Engineer: The target is a PTS EIIB type-2 domain-containing protein.

Target sequence: MKIMAVCGSGLGSSFMMEMNIKKVLKAMDMTADVEHADLGSVTPDVADVFVMAKDIAYSANLPPEKVIIINNIIDLKEVEQKIRDYFNK

Starting minibinder: PLEELRRLFRSKDYDAALRYLDDYLRNFDRYTAGFSPEERRAHRGFLEILQIFVRNGVIDVEIVRAFRDRYVEKFPSMREIFRLLIEDIRAAQ

Structure prediction before any mutation:
């Protein structure tokens, strides 16, 4: 399973999201490959799930069923809740 | 140079630290004129992480250190000053 953290710009913000996702998956005892990319480099086939902020989701041109939207990328409780909700559907 | 930012973290003046980070990133080309494109990307990414953390009142030193290890450590021009900055941040907490 591959999860892609997508940010609209900046190596720092996408790296931070990647690290926060990895931290949450570890707390959930869940295994996945986590990477980060900028918005301009993603297509639907590069990962199984995409995690991104709400303000860029409309521009991503990705299948909505593959997208997890995070309001605050440094809120680990939100990140965990959104991931948990996605995989418990 | 980043010595002023170190001083601001040591004194726990996070409002001033955020203003310094905002100014640095807004005028990034001026502060980094002598750096290669790869050095500039790593340098910018590091400061962006700090800016986000300080703006939100939370600094996760593990993430800052991980970014340094992946992107910054390989550049002699940035290695020492960013190591010292991380130490100042950790000690202030």
């Amino acid at each position: 399973m591959k999860i892609m953290a997508v940010c609209g710009s900046g190596l720092g913000s996408s790296f931070m999201m990647e690290m926060n996702i990895k931290k949450v998956l570890k707390a959930m005892d869940m295994t996945a490959d986590v990477e980060h990319a900028d918005l301009g480099s993603v297509t639907p086939d590069v990962a199984d799930v995409f995690v991104m902020a709400k303000d860029i989701a409309y521009s991503a041109n990705l299948p909505p069923e593959k997208v997890i939207i995070i309001n605050n990328i440094i809120d680990l409780k939100e990140v965990e809740q959104k991931i948990r909700d996605y995989f418990n559907k | 140079p980043l010595e002023e930012l170190r001083r601001l973290f040591r004194s726990k003046d996070y409002d001033a630290a955020l203003r310094y980070l905002d100014d640095y990133l807004r005028n990034f080309d001026r502060y980094t004129a002598g750096f290669s494109p790869e050095e500039r990307r790593a340098h910018r990414g590091f400061l962006e992480i700090l800016q986000i953390f300080v703006r939100n009142g939370v600094i996760d030193v593990e993430i800052v250190r991980a970014f340094r290890d992946r992107y910054v450590e390989k550049f002699p021009s940035m290695r020492e000053i960013f190591r010292l900055l991380i130490e100042d941040i950790r000690a202030a907490q």

Analyst: All structures and outcomes here come from comparing computed models, not from measurement.

Engineer: Would the binder's p.Phe67Pro variant be predicted to bind less well than the starting design, our first reference?

Analyst: Yes, far less well. Phe67, in binder helix 4, lies against the target's Leu11 and Phe15, and with proline the model finds no reliable placement. Losing the aromatic ring and distorting the helix probably both matter.

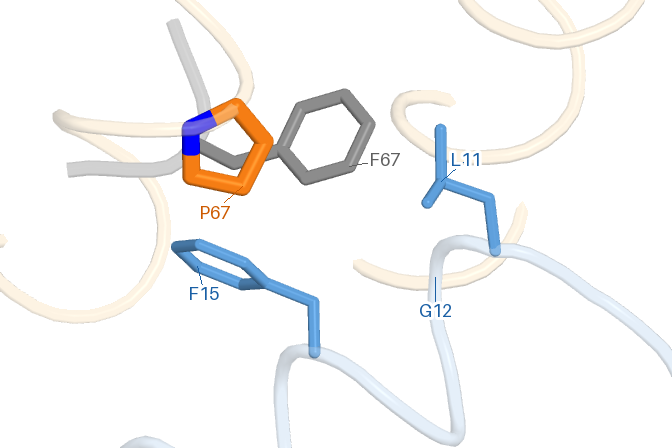
The p.Phe67Pro variant overlaid on the reference pose near target Leu11, Gly12 and Phe15, with the old side chain gray, the new one orange and target residues blue. Each close-up shows one of several predicted models, with close polar atoms joined by dashes; a bond that most other predictions lack is treated as absent in the text.

Engineer: What do p.Arg41Leu and p.Glu62Gln together do to predicted binding?

Analyst: Nothing notable, so the reference stays. In helix 3, leucine touches the target's Leu11 just as Arg41 does, suggesting that this contact needs no charge. Position 62, in helix 4, makes no consistent contact either way.

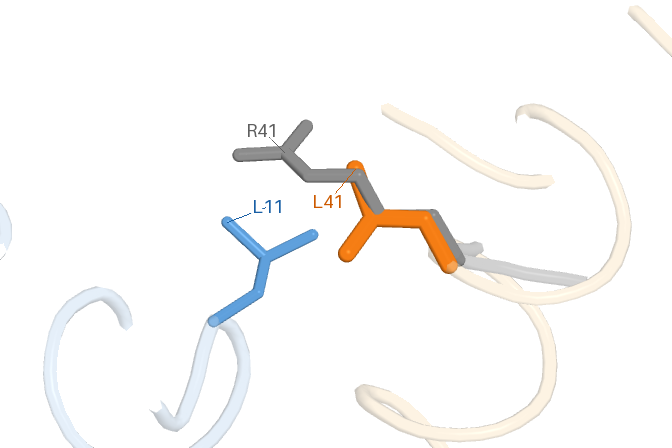
The p.Arg41Leu substitution beside target Leu11.

Engineer: Tighter or looser in the model after p.Glu48Asp?

Analyst: Far looser. Glu48, in helix 3, hydrogen-bonds to the backbone of the target's Gly12, while the variant has no dependable binding arrangement. Aspartate keeps the charge but is one carbon shorter, so reach may be the problem.

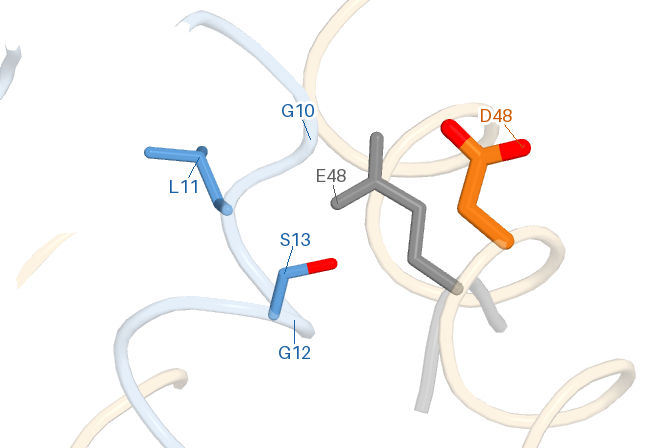
The p.Glu48Asp substitution near target Gly10, Leu11, Gly12 and Ser13.

Engineer: Would p.Ala66Pro be expected to weaken binding?

Analyst: Yes. Ala66 rests against the target's Phe15, which proline only grazes. The binder also loses Glu48's hydrogen bond to target Gly12 and Ile52's contact with target Ser13, so disturbing helix 4 may shift the whole interface.

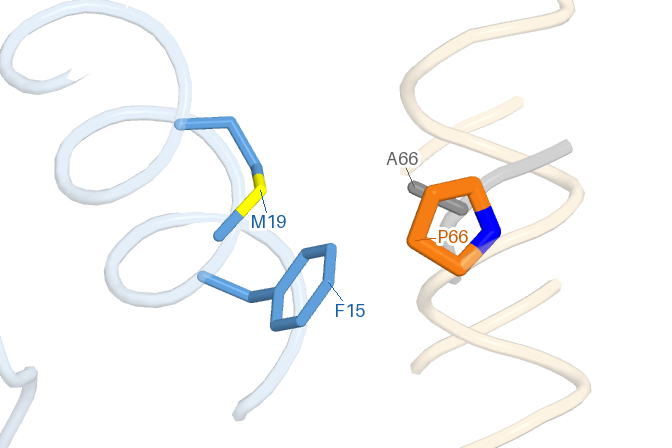
The p.Ala66Pro substitution near target Phe15 and Met19.

Engineer: What does p.Phe67Arg do to predicted binding?

Analyst: It weakens it greatly. The phenylalanine's contacts with target Leu11 and Phe15 give way to an uncertain placement. Arginine suits helices, so the likelier trouble is putting a charge against that nonpolar patch.

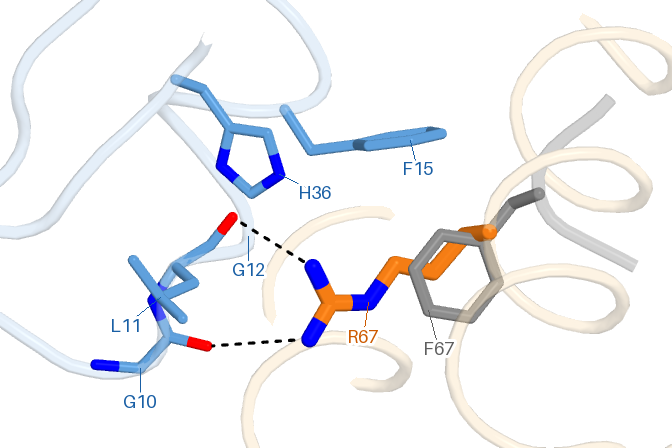
The p.Phe67Arg substitution near target Leu11, Phe15 and His36.

Engineer: Is the prediction tighter or looser after p.Arg41Glu?

Analyst: Neither, really. Glutamate still meets the target's Leu11 despite the reversed charge, presumably through the carbon portion of its side chain.

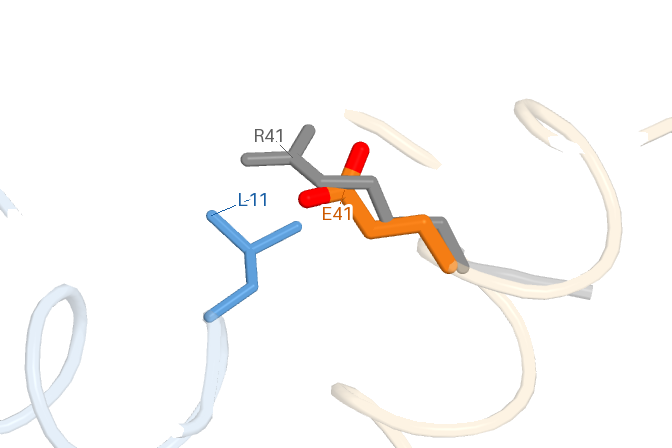
The p.Arg41Glu substitution beside target Leu11.

Engineer: Would the p.Gly45Ala variant be predicted to bind less well than the reference?

Analyst: No, about as well. Gly45, in helix 3, just brushes the target's Gly12. Alanine adds contact with target Leu11, but the binder's Glu48 loses its hydrogen bond to Gly12, and the two effects may cancel.

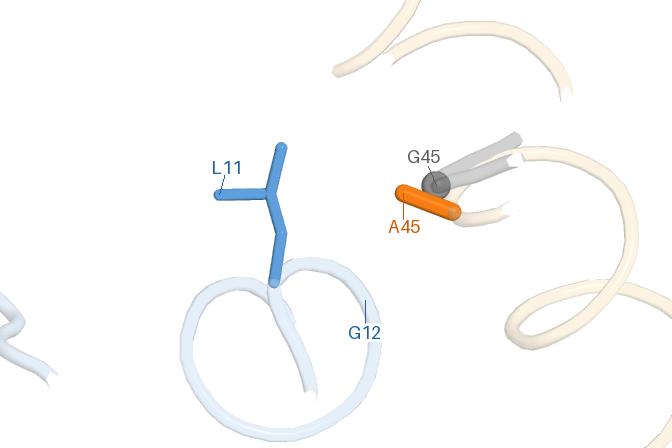
The p.Gly45Ala substitution near target Leu11 and Gly12.

Engineer: What does p.Ile49Asn do in the model?

Analyst: It weakens binding sharply. Ile49, in helix 3, sits against the target's Gly12 and Met16, and with asparagine no convincing complex emerges. A polar amide is probably a poor replacement for hydrocarbon there.

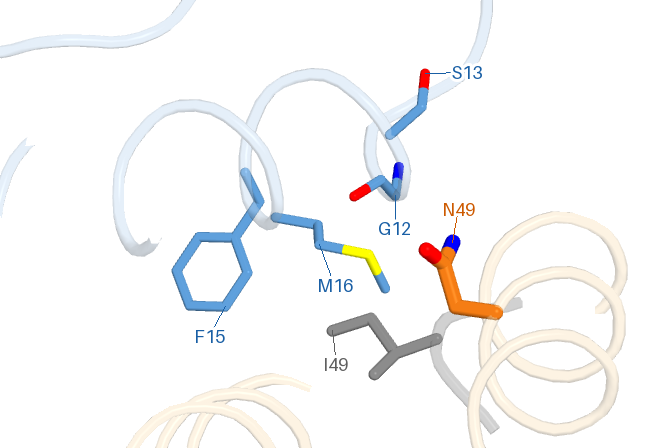
The p.Ile49Asn substitution near target Gly12 and Met16.

Engineer: Should we expect tighter or looser binding after p.Phe53Val?

Analyst: Looser. Phe53, also in helix 3, leans on the target's Met16, which valine scarcely reaches. Being hydrophobic seems insufficient without the size to span the gap.

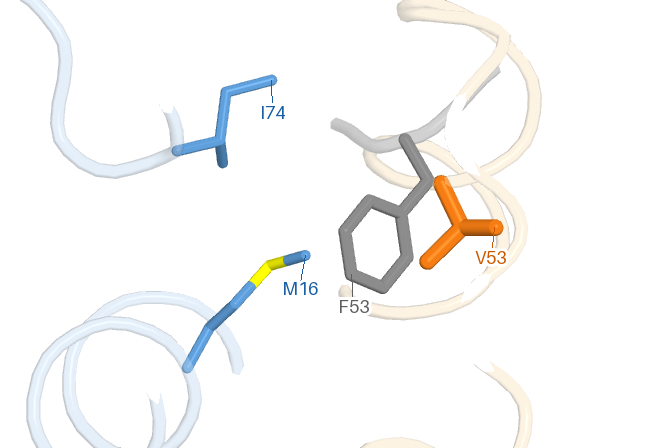
The p.Phe53Val substitution near target Met16 and Ile74.

Engineer: Would p.Gly45His with p.Glu48Lys bind less well in the model?

Analyst: Yes, less well. Unlike glycine, His45 contacts the target's Gly10 and Leu11 and hydrogen-bonds to the Gly12 backbone. But Lys48 gives up the glutamate's bond and finds no lasting partner, and binder Arg41 leaves Leu11. This trial cannot apportion the loss between the substitutions.

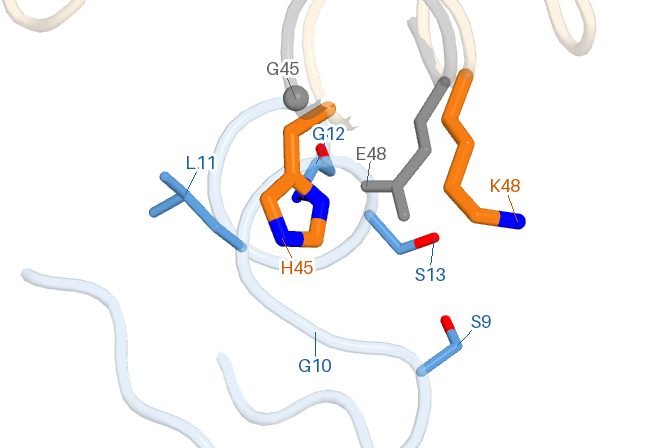
The p.Gly45His and p.Glu48Lys substitutions near target Gly10, Leu11 and Gly12.

Engineer: What do p.Phe53Tyr and p.Phe67Trp together do to predicted binding?

Analyst: They strengthen it greatly, and this variant becomes the reference. Tyr53 keeps the contact with target Met16, and Trp67 those with target Leu11 and Phe15. The binder's Tyr71 trades contact with Leu11 for closer packing against target His36. Larger aromatics may fill the interface better, though neither can be credited alone.

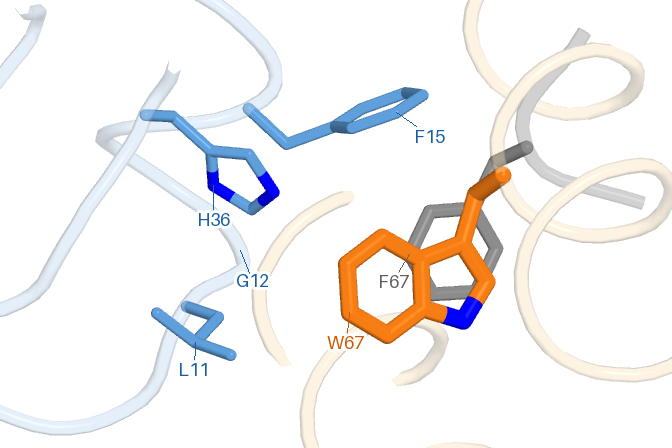
The p.Phe67Trp substitution near target Leu11, Phe15 and His36.

Engineer: Tighter or looser in the model after p.Glu48Gln?

Analyst: Tighter, so Gln48 joins Tyr53 and Trp67 in the reference. Glu48 now bonds to the backbone of target Leu11 and Gly12. Glutamine instead bonds to that of Ser9 and Gly12 and touches Gly10, which binder Arg44 also reaches. It keeps the length that aspartate lacks, and its amide can both donate and accept hydrogen bonds, which plausibly suits exposed backbone.

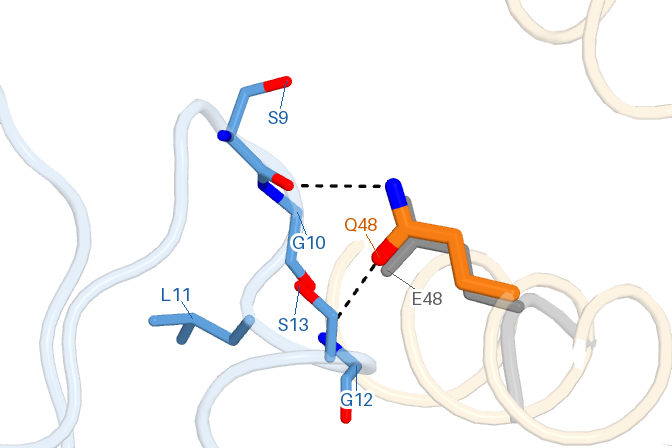
The p.Glu48Gln substitution near target Ser9, Gly10 and Gly12.

Engineer: Would p.Arg41His with p.Tyr71Phe be predicted to bind less well than this reference?

Analyst: Yes, far less well. In the reference, Arg41 touches target Leu11, while Tyr71, in helix 4, contacts target Phe15 and His36 and hydrogen-bonds to the latter. The variant cannot be placed with confidence. Phenylalanine lacks the hydroxyl for that bond, but His41 may also contribute.

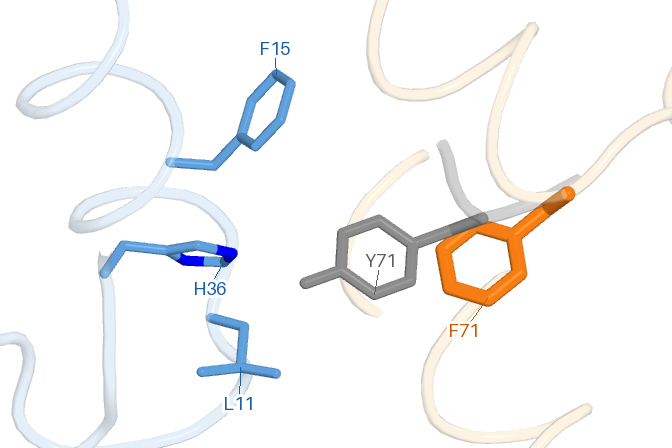
The p.Tyr71Phe substitution, overlaid on the reference pose, near target Leu11, Phe15 and His36.

Engineer: What does p.Ala66Arg do to predicted binding?

Analyst: It weakens it greatly. Arginine touches the target's Phe15 just as alanine does, so the contacts don't explain the drop. Bulk or charge may be unwelcome here.

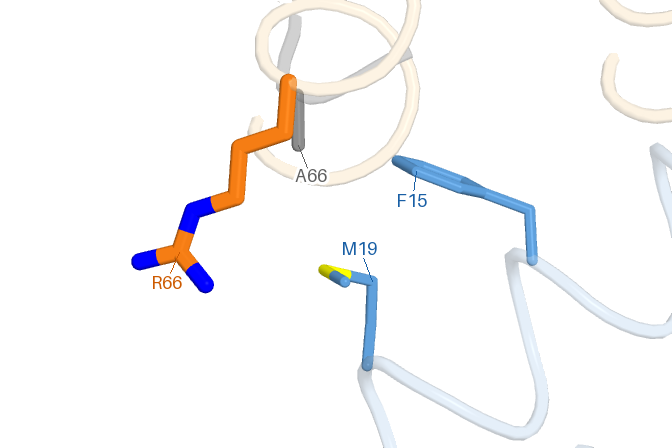
The p.Ala66Arg substitution near target Phe15 and Met19.

Engineer: Is the prediction tighter or looser after p.Arg70Leu?

Analyst: Looser. Arg70, in helix 4, lies against target Phe15 and forms a salt bridge with Glu18, though close to the target's positive Lys22. Leucine keeps only the Phe15 contact, and binder Tyr71 slips off Phe15. The salt bridge seems to outweigh any repulsion.

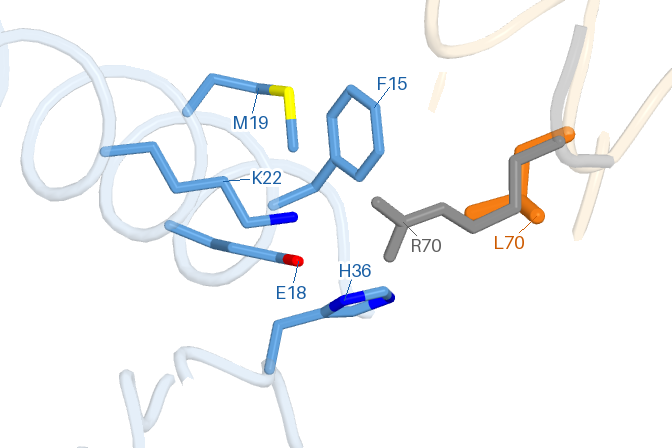
The p.Arg70Leu substitution near target Phe15, Glu18 and Lys22.

Engineer: Would p.Tyr53Met with p.Trp67Tyr be expected to bind less well?

Analyst: Yes, by a wide margin. Met53 still meets target Met16, and Tyr67 still meets Leu11 and Phe15. The binder's Val58 and Tyr71 gain contact with target Ile74 and Leu11 respectively, while its Arg44 and Gln48 lose target Gly10. The fit may shift, but neither substitution can be singled out.

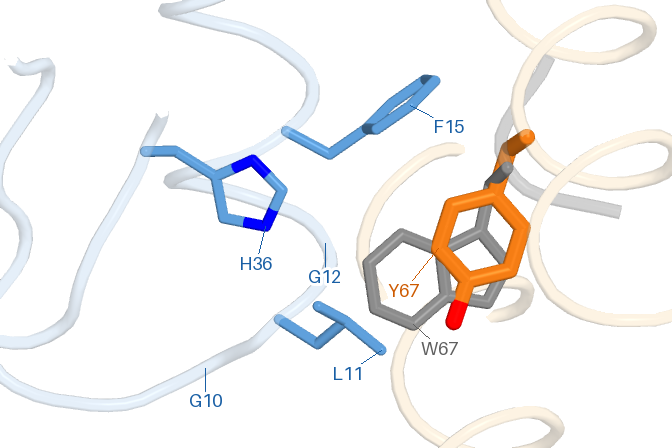
The p.Trp67Tyr substitution near target Gly10, Leu11 and Phe15.

Engineer: What does p.Arg41Asn do in the model?

Analyst: It weakens binding. Asparagine fails to hold the arginine's contact with target Leu11. Binder Arg44 also leaves target Gly10, and Gln48 loses its bond to Ser9. Since leucine and glutamate are tolerated in the starting design, asparagine may offer too little nonpolar surface.

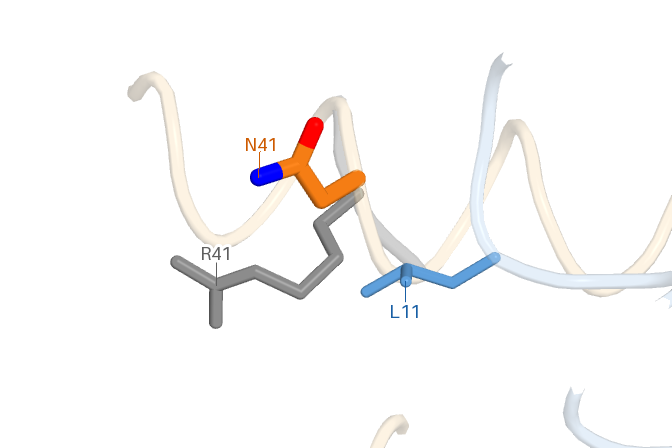
The p.Arg41Asn substitution beside target Leu11.

Engineer: Should we expect tighter or looser binding after p.Tyr53Val?

Analyst: Far looser. Valine again hardly reaches the target's Met16, which tyrosine covers. The binder's Arg44, Gln48 and Ile63 also lose interactions with target Gly10, Ser9 and Met19 respectively, suggesting that the large side chain steadies the wider interface.

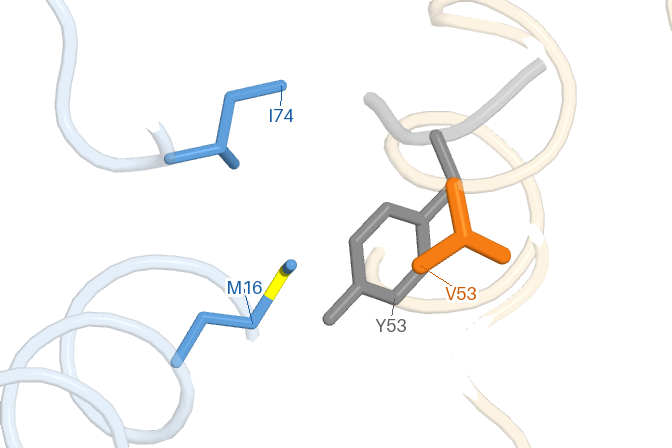
The p.Tyr53Val substitution near target Met16 and Ile74.

Engineer: Which design comes out best overall?

Analyst: The one carrying p.Glu48Gln, p.Phe53Tyr and p.Phe67Trp. It is predicted to bind far better than the start, with a confidently modelled interface.

Final sequence: PLEELRRLFRSKDYDAALRYLDDYLRNFDRYTAGFSPEERRAHRGFLQILQIYVRNGVIDVEIVRAWRDRYVEKFPSMREIFRLLIEDIRAAQ

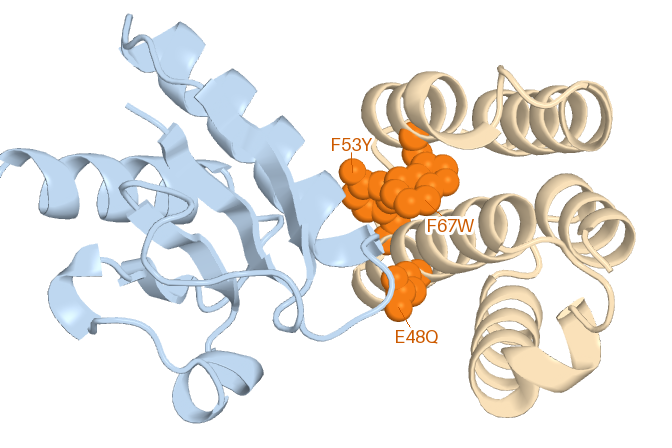
The final complex, with the target pale blue, the binder pale orange and the side chains at 48, 53 and 67 as orange spheres.

Engineer: What does this target want from a binder?

Analyst: The predictions favor nonpolar cover for its Leu11, Phe15 and Met16: isoleucine at binder position 49, a small alanine at 66, and large aromatics at 53 and 67, with tyrosine and tryptophan the best pair tried. Binder Ile52, Asn56 and Ile63 add contacts, and Asp60 pairs with target Lys23, though these positions remain untested.

For polar partners, they favor Gln48 against the target's backbone at Ser9 and Gly12, Arg70 opposite target Glu18, and probably Tyr71 at target His36. Position 41 seems to accept either charge or none, provided it reaches Leu11.

They disfavor proline or arginine at 66 and 67, asparagine at 41 and 49, valine at 53, aspartate at 48, and giving up the salt bridge at 70.